Client: The target is adenylate kinase from Alphaproteobacteria: MNLILLGPPGCGKGTQATYIVEKYDYVQLSTGDMLREAIKNNTPTGKIVKNVLASGKLVDNELIIQIMKEKIEETATSPGRIFDGFPRTLAQAESLNALLSQNNLSINLLIELVVDQEELFERITKRASESDSVRDDDNADVLRKRLDVYNKETRPIIAFYEKDFFVNKIDGMQDISTVNKLIDKLIENNTKH

The starting minibinder is: SEEKEALYDMLLIIIDEAEEEIEELYEEIKTADGEDRRVMQEMIRFLYRIKDIALNMIIELEQ

Co-folded model of the target and the binder:
Amino acid sequence: MNLILLGPPGCGKGTQATYIVEKYDYVQLSTGDMLREAIKNNTPTGKIVKNVLASGKLVDNELIIQIMKEKIEETATSPGRIFDGFPRTLAQAESLNALLSQNNLSINLLIELVVDQEELFERITKRASESDSVRDDDNADVLRKRLDVYNKETRPIIAFYEKDFFVNKIDGMQDISTVNKLIDKLIENNTKH
Amino acid sequence: SEEKEALYDMLLIIIDEAEEEIEELYEEIKTADGEDRRVMQEMIRFLYRIKDIALNMIIELEQ
């Protein structure tokens, strides 16, 4: 099972990813974690990443895809993978599909956690307020920028995958146990015996 | 360009990592007290500043 999990910040995406990892023994693959792990473990690809960054250069898409390829091969015995924060562009989505196809794999499930933007704003500003309130306006402005970026990056990804299968939307504002049950139903319906 | 796309990707990675750390800190704060709680609050504020800087850079790249 290869699952893409999408959602705006503060929607509980991380909580749901942890739930899926713990219940179904999936491996969560995030670009940030993979970069950190490659650098820390000093793998051949990690050495390249270190050298690129030490040269004041950026890690390009080809290097990210190479790291993703290595993780897909490393996790071949896992019952499933959660792609979190990747793909973010149409080019990355095309590259991921090509890479999976080379391994006789495909994306089986895409779940988007959707939110009411005003309710999300209230949730995040309440938590920030509880931690010391003077910076609430800064958090609100940051959230609006982040939602704009999320929407621009996510629309092409959803359109790309909707060509081949249905994208599943779950109301992320529901309580955690309700969202868990909806995710369970989707995973179980898309897992063959 | 490829450099512009690479910068875009790195900024999005920084934002995602900051968001993950913020969520973890908000959970840890629920059971923290005294100085630990105050340090976590300062870390959250710092991470929001990092996120804002990265978002501003993305917006500039989009023109």

Consultant: All structures and outcomes here are model predictions, untested by experiment.

Client: The first candidate changes Y to F at position 26, in the binder's first helix. What happens?

Consultant: Predicted affinity falls sharply. Y26 rests against target R127 and A128, whereas with F the binder has no reliable placement. Only a hydroxyl is removed, and these contacts don't explain so large a loss.

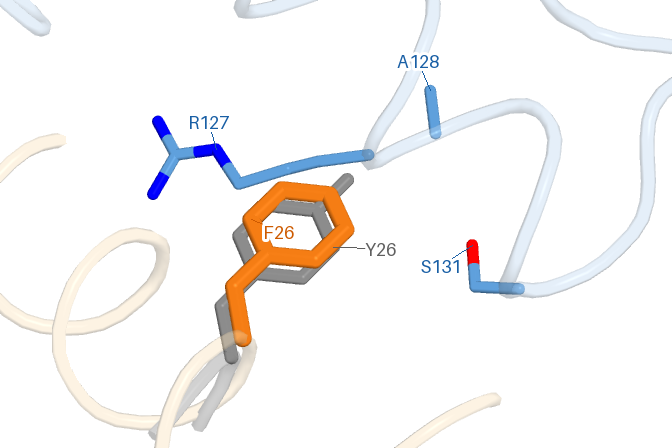
Y to F at position 26 is overlaid on the baseline pose, with the old side chain gray, the new one orange and target R127, A128 and S131 blue. These views use one predicted model apiece and draw its polar contacts as dashes; the text goes by what most predictions agree on, which may be fewer bonds.

Client: What about E to Y at position 17, in the same helix?

Consultant: Computed binding goes down. E17 lies against target G32 and forms a salt bridge with R36, though near the like-charged D33. With tyrosine the pose becomes uncertain, perhaps because a neutral ring cannot replace that bridge.

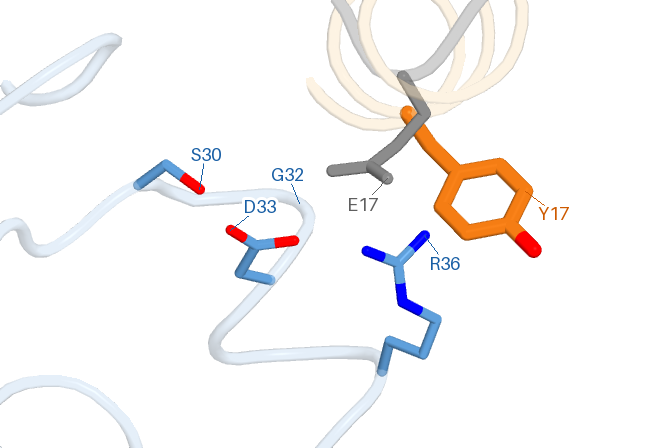
E to Y at position 17 is shown with target G32, D33 and R36.

Client: And D to L at position 9, earlier in that helix?

Consultant: Predicted affinity rises greatly, and this becomes the baseline. D9 hydrogen-bonds to target Q92, while leucine nestles against target N61 and I64, suggesting that this patch prefers a nonpolar side chain. Elsewhere, binder Y26 gains a hydrogen bond to target S133, which binder I44 now also touches.

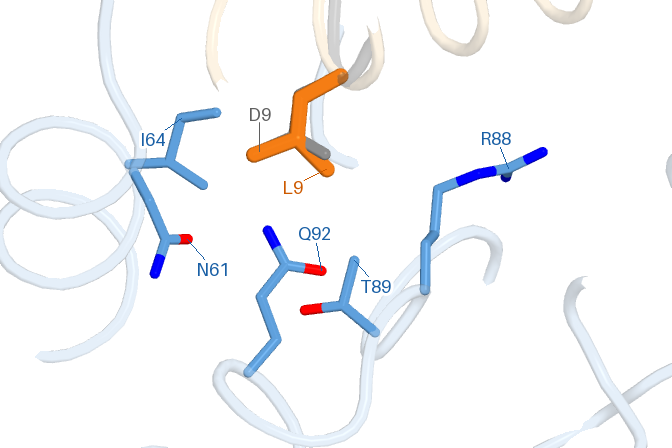
D to L at position 9 is shown with target N61, I64 and Q92.

Client: Suppose we combine I to A at position 29, I to F at position 44 and I to A at position 59.

Consultant: Predicted binding is greatly reduced. The isoleucines touch target S131, S133 and K145 respectively, and none of their replacements keeps a lasting contact. Binder E23 also loses its salt bridge to target R127, and binder Y26 its hydrogen bond. Alanine may be too short and phenylalanine a poor shape, but no edit is isolated.

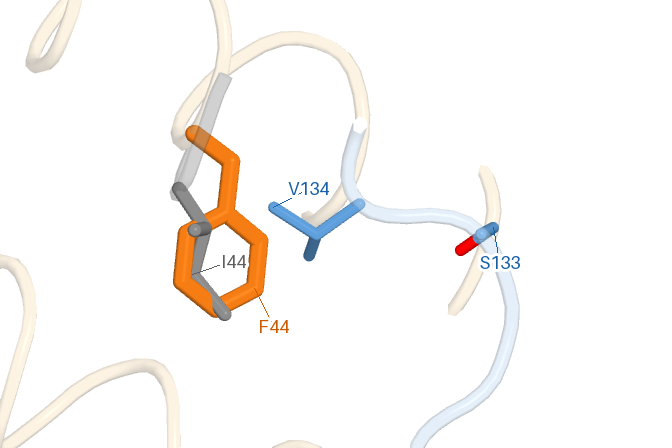
I to F at position 44 appears beside target S133 and V134.

Client: How about L to N at position 9, F to G at position 46 and D to K at position 52?

Consultant: Computed binding goes down. Asparagine only grazes the patch that leucine covers. In the second helix, position 52 trades a salt bridge with target K145 for one with D138. Position 46 has no stable target contact either way, though glycine could loosen the helix. Any of these may contribute.

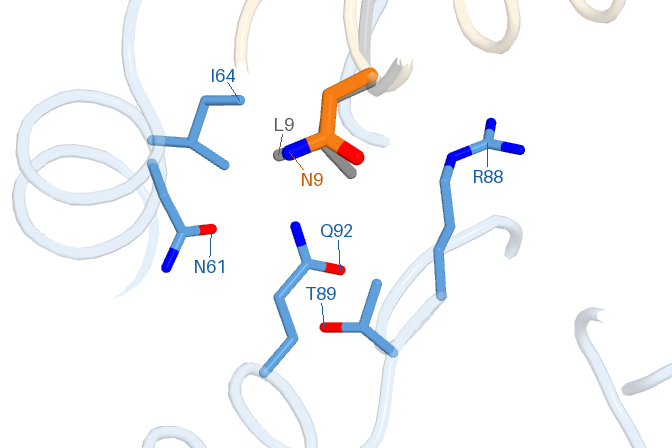
L to N at position 9 appears with target N61, I64, T89 and Q92.

Client: The next candidate has Y to F at position 26, I to N at position 44 and L to F at position 55.

Consultant: Predicted affinity falls steeply. In the baseline, Y26 and I44 meet target S133, and binder L55 lies against target K145, R146 and V149. The candidate has no dependable pose, so I cannot say which contact gives way, although the edit at 26 is already damaging alone in the starting design.

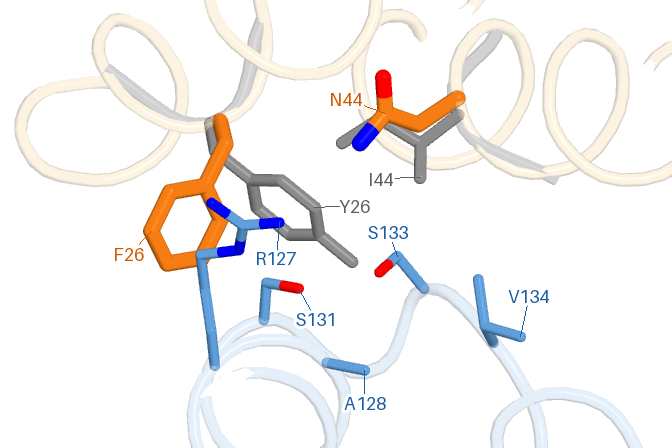
Y to F at position 26 and I to N at position 44 are overlaid on the baseline pose near target R127, S131 and S133.

Client: What does E to D at position 17 do?

Consultant: Predicted binding is essentially unchanged, so the baseline stays. The shorter acid keeps the salt bridge to target R36 and no longer sits close to D33. Taken with the tyrosine result, this suggests that charge matters more here than reach.

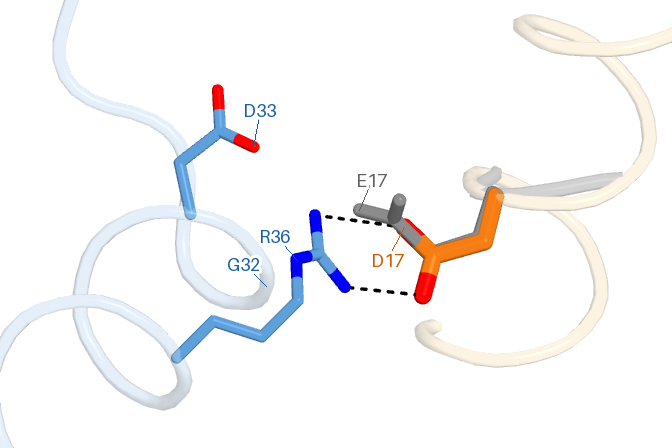
E to D at position 17 is drawn with target G32, D33 and R36.

Client: And S to N at position 1, G to E at position 34 and K to L at position 51?

Consultant: Computed binding holds about level, and the edits are not kept. Positions 1 and 34 are loop residues without lasting target contacts. In the second helix, leucine retains K51's contact with target V142 but gives up both contact and charge repulsion with R146. Binder I44 and R45 also lose contacts around target S133, so gains and losses may cancel.

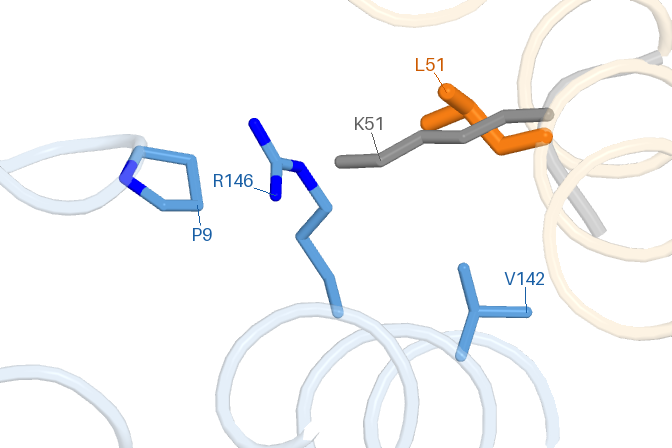
K to L at position 51 is drawn with target P9, V142 and R146.

Client: What about Y to F at position 48, in the second helix?

Consultant: Predicted affinity stays about the same, as does the baseline. Y48 touches target V134 and V142 and hydrogen-bonds to N139. Phenylalanine loses that bond but fits against target D138 and N139 as well as both valines, which may compensate.

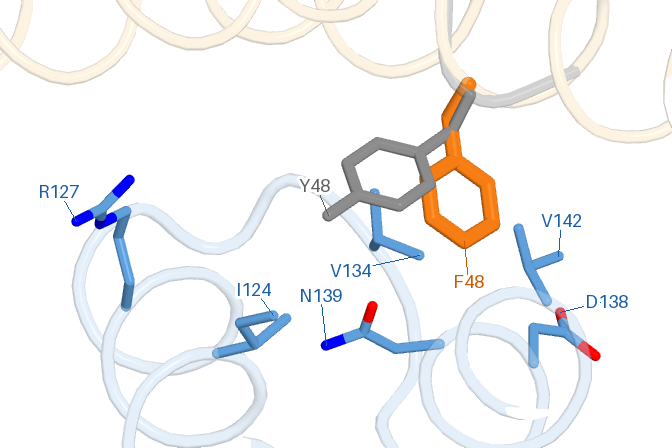
Y to F at position 48 is shown among target V134, D138, N139 and V142.

Client: Now take L to Q at position 9, Q to D at position 41 and N to Y at position 56.

Consultant: These are predicted to impair binding severely. In the baseline, L9 covers target N61 and I64, binder Q41 hydrogen-bonds to the backbone of target S131, and binder N56 to target K145. Each edit could disrupt its contact, but the new pose is too uncertain to assign blame.

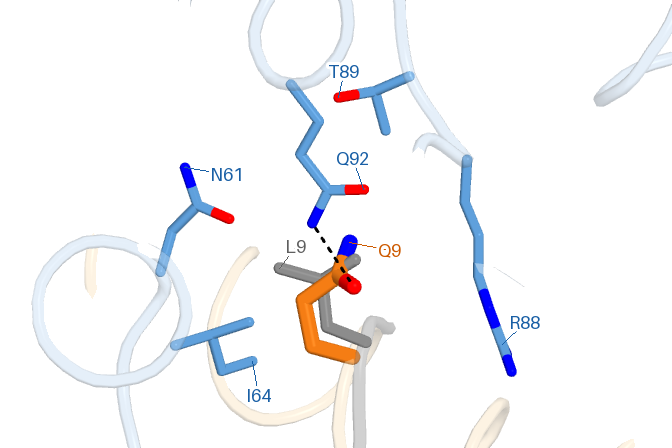
L to Q at position 9 is shown near target N61, I64 and Q92.

Client: How does L to H at position 55 fare?

Consultant: Computed binding goes down a long way. L55, in the second helix, sits against target K145, R146 and V149, and the histidine candidate cannot be placed reliably. Leucine probably suits the valine and the hydrocarbon stems of the charged residues better than a polar ring does.

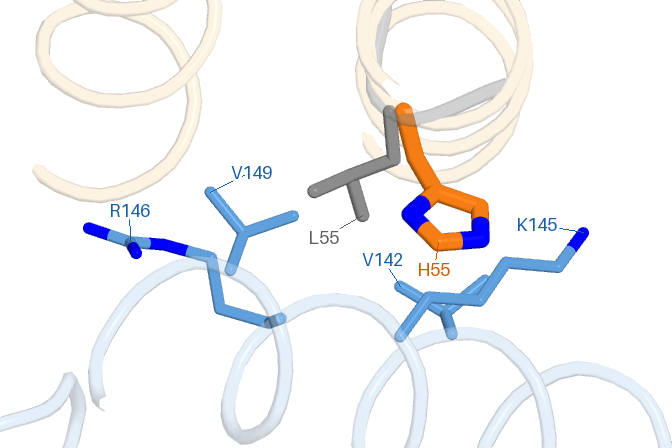
L to H at position 55 is overlaid on the baseline pose beside target V142, K145, R146 and V149.

Client: And I to T at position 44?

Consultant: Predicted binding is about unchanged, and the baseline stands. Threonine, also branched near the backbone, keeps the contact with target S133. Binder M10 loses touch with target L58, and binder Y26 loses its hydrogen bond, so that bond appears dispensable here.

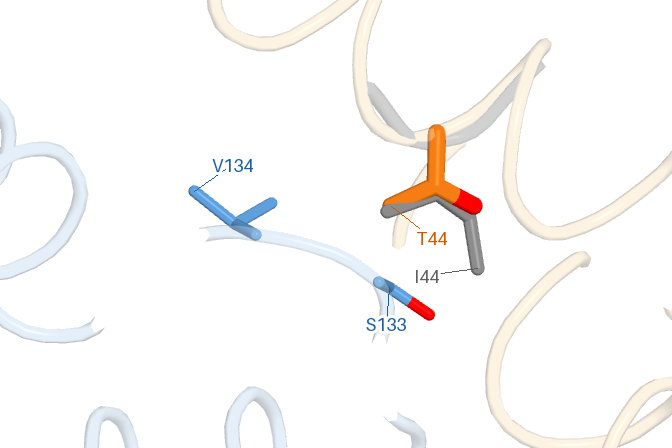
I to T at position 44 is drawn beside target S133 and V134.

Client: What of E to H at position 5, I to W at position 13 and Y to F at position 26?

Consultant: Predicted affinity falls. Histidine meets target T89, which binder E5 only brushes, and position 13 moves from target T31 to G32 and L35. Binder F26 keeps the ring contacts but cannot hydrogen-bond to target S133. The loss fits the earlier results at 26, though the other edits may help or hurt.

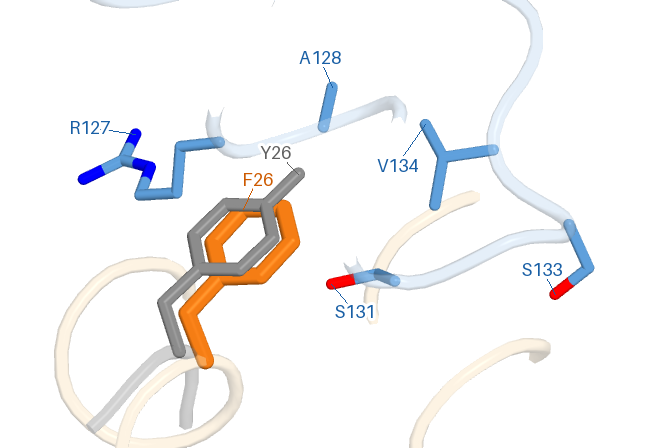
Y to F at position 26 appears with target R127, A128, S131 and S133.

Client: Another candidate has L to I at position 7, L to T at position 9 and L to K at position 12.

Consultant: Predicted binding is much reduced. In the baseline, position 7 contacts target L58, position 9 target N61 and I64, and position 12 target R88. No trustworthy pose emerges after the edits. Lysine might repel R88 and threonine might cover its patch poorly, but neither effect is isolated.

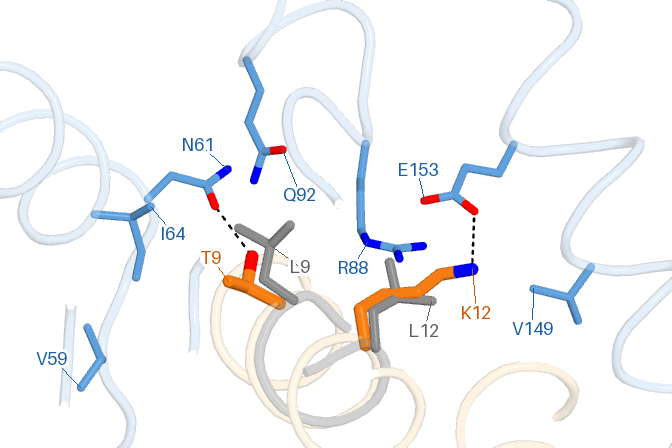
L to T at position 9 and L to K at position 12 appear with target N61, I64 and R88.

Client: What happens with A to Y at position 6, early in the first helix?

Consultant: Computed binding goes down markedly. Tyrosine touches target L58 and D60 just as alanine does, but the pose shifts, separating binder L9 from target I64 and binder M10 from target L58. The large ring seems to pry its neighbours away.

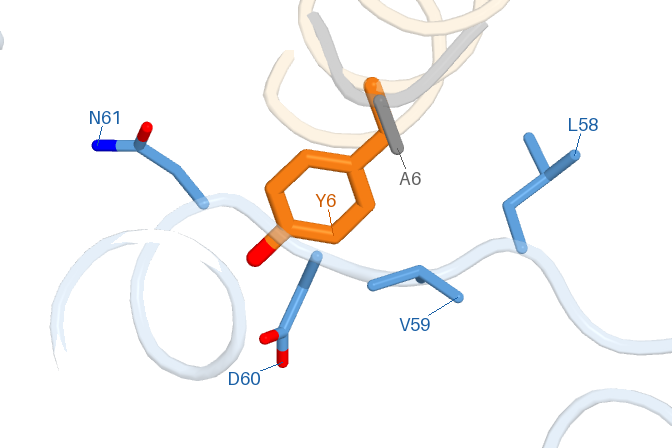
A to Y at position 6 is shown with target L58, V59, D60 and N61.

Client: And E to D at position 17, E to I at position 28 and Y to F at position 48 together?

Consultant: Predicted affinity rises, making this the baseline. Binder D17 keeps the bridge to target R36 while avoiding D33, and binder F48 trades its hydrogen bond for broader ring contact. Each is about neutral alone, and position 28, in the first helix, has no lasting target contact before or after. Small benefits may add up, or isoleucine may act within the binder; the contacts don't settle it.

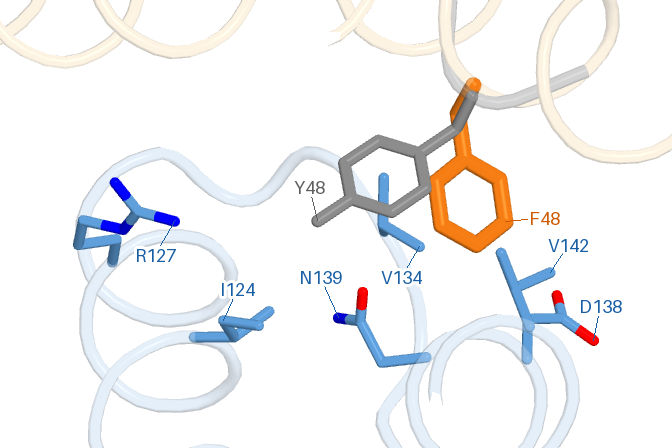
Y to F at position 48 is drawn with target V134, D138, N139 and V142.

Client: How about I to L at position 15, Y to F at position 26 and I to Y at position 59?

Consultant: That combination is predicted to impair binding heavily. Position 15 still touches target R146, and position 59 keeps target K145 while adding V149 and a hydrogen bond to D148. However, position 26 loses its bond to target S133, binder F48 parts from target D138 and V142, and binder K51 from target R146. The edit at 26 is a plausible contributor, without being singled out.

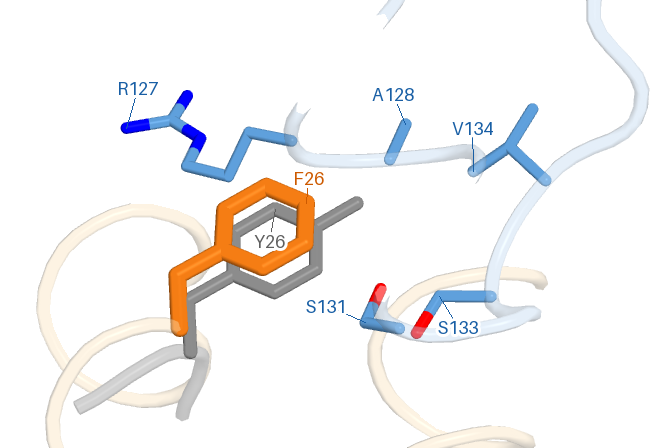
Y to F at position 26 is shown beside target R127, A128, S131 and S133.

Client: Which design comes out best overall?

Consultant: The one carrying D to L at position 9, E to D at position 17, E to I at position 28 and Y to F at position 48. Its predicted binding is greatly improved over the start, and its interface is modelled with confidence.

Its sequence is: SEEKEALYLMLLIIIDDAEEEIEELYEIIKTADGEDRRVMQEMIRFLFRIKDIALNMIIELEQ

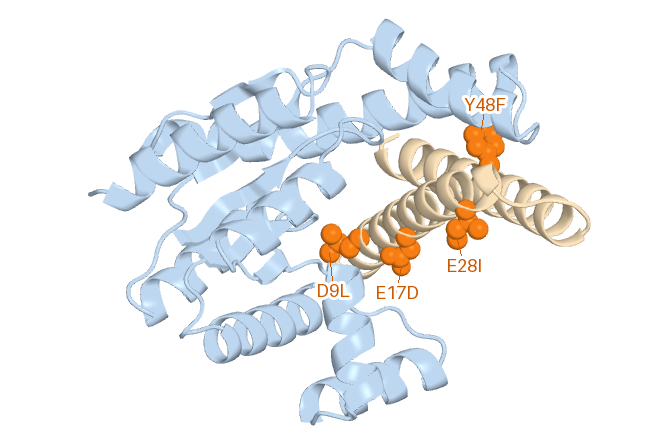
The whole final complex shows the target in pale blue and the binder in pale orange, with side chains that differ from the start as orange spheres.

Client: So what does this target want from a binder?

Consultant: The predictions favor leucine at binder position 9, against target N61 and I64, and at position 55, against target K145, R146 and V149. They also favor a small residue at 6, an acid at 17 facing target R36, and tyrosine at 26 beside target R127 and A128. Every candidate with phenylalanine at 26 fares worse, though the hydrogen bond alone doesn't explain why. Position 48 accepts tyrosine or phenylalanine, and 44 isoleucine or threonine.

Binder acids D16, E19, E23, D52 and E62 pair with target arginines and lysines in the model, although none is edited alone. The predictions argue against bulk at 6, tyrosine at 17, histidine at 55 and, with evidence partly from combined edits, polar side chains at 9.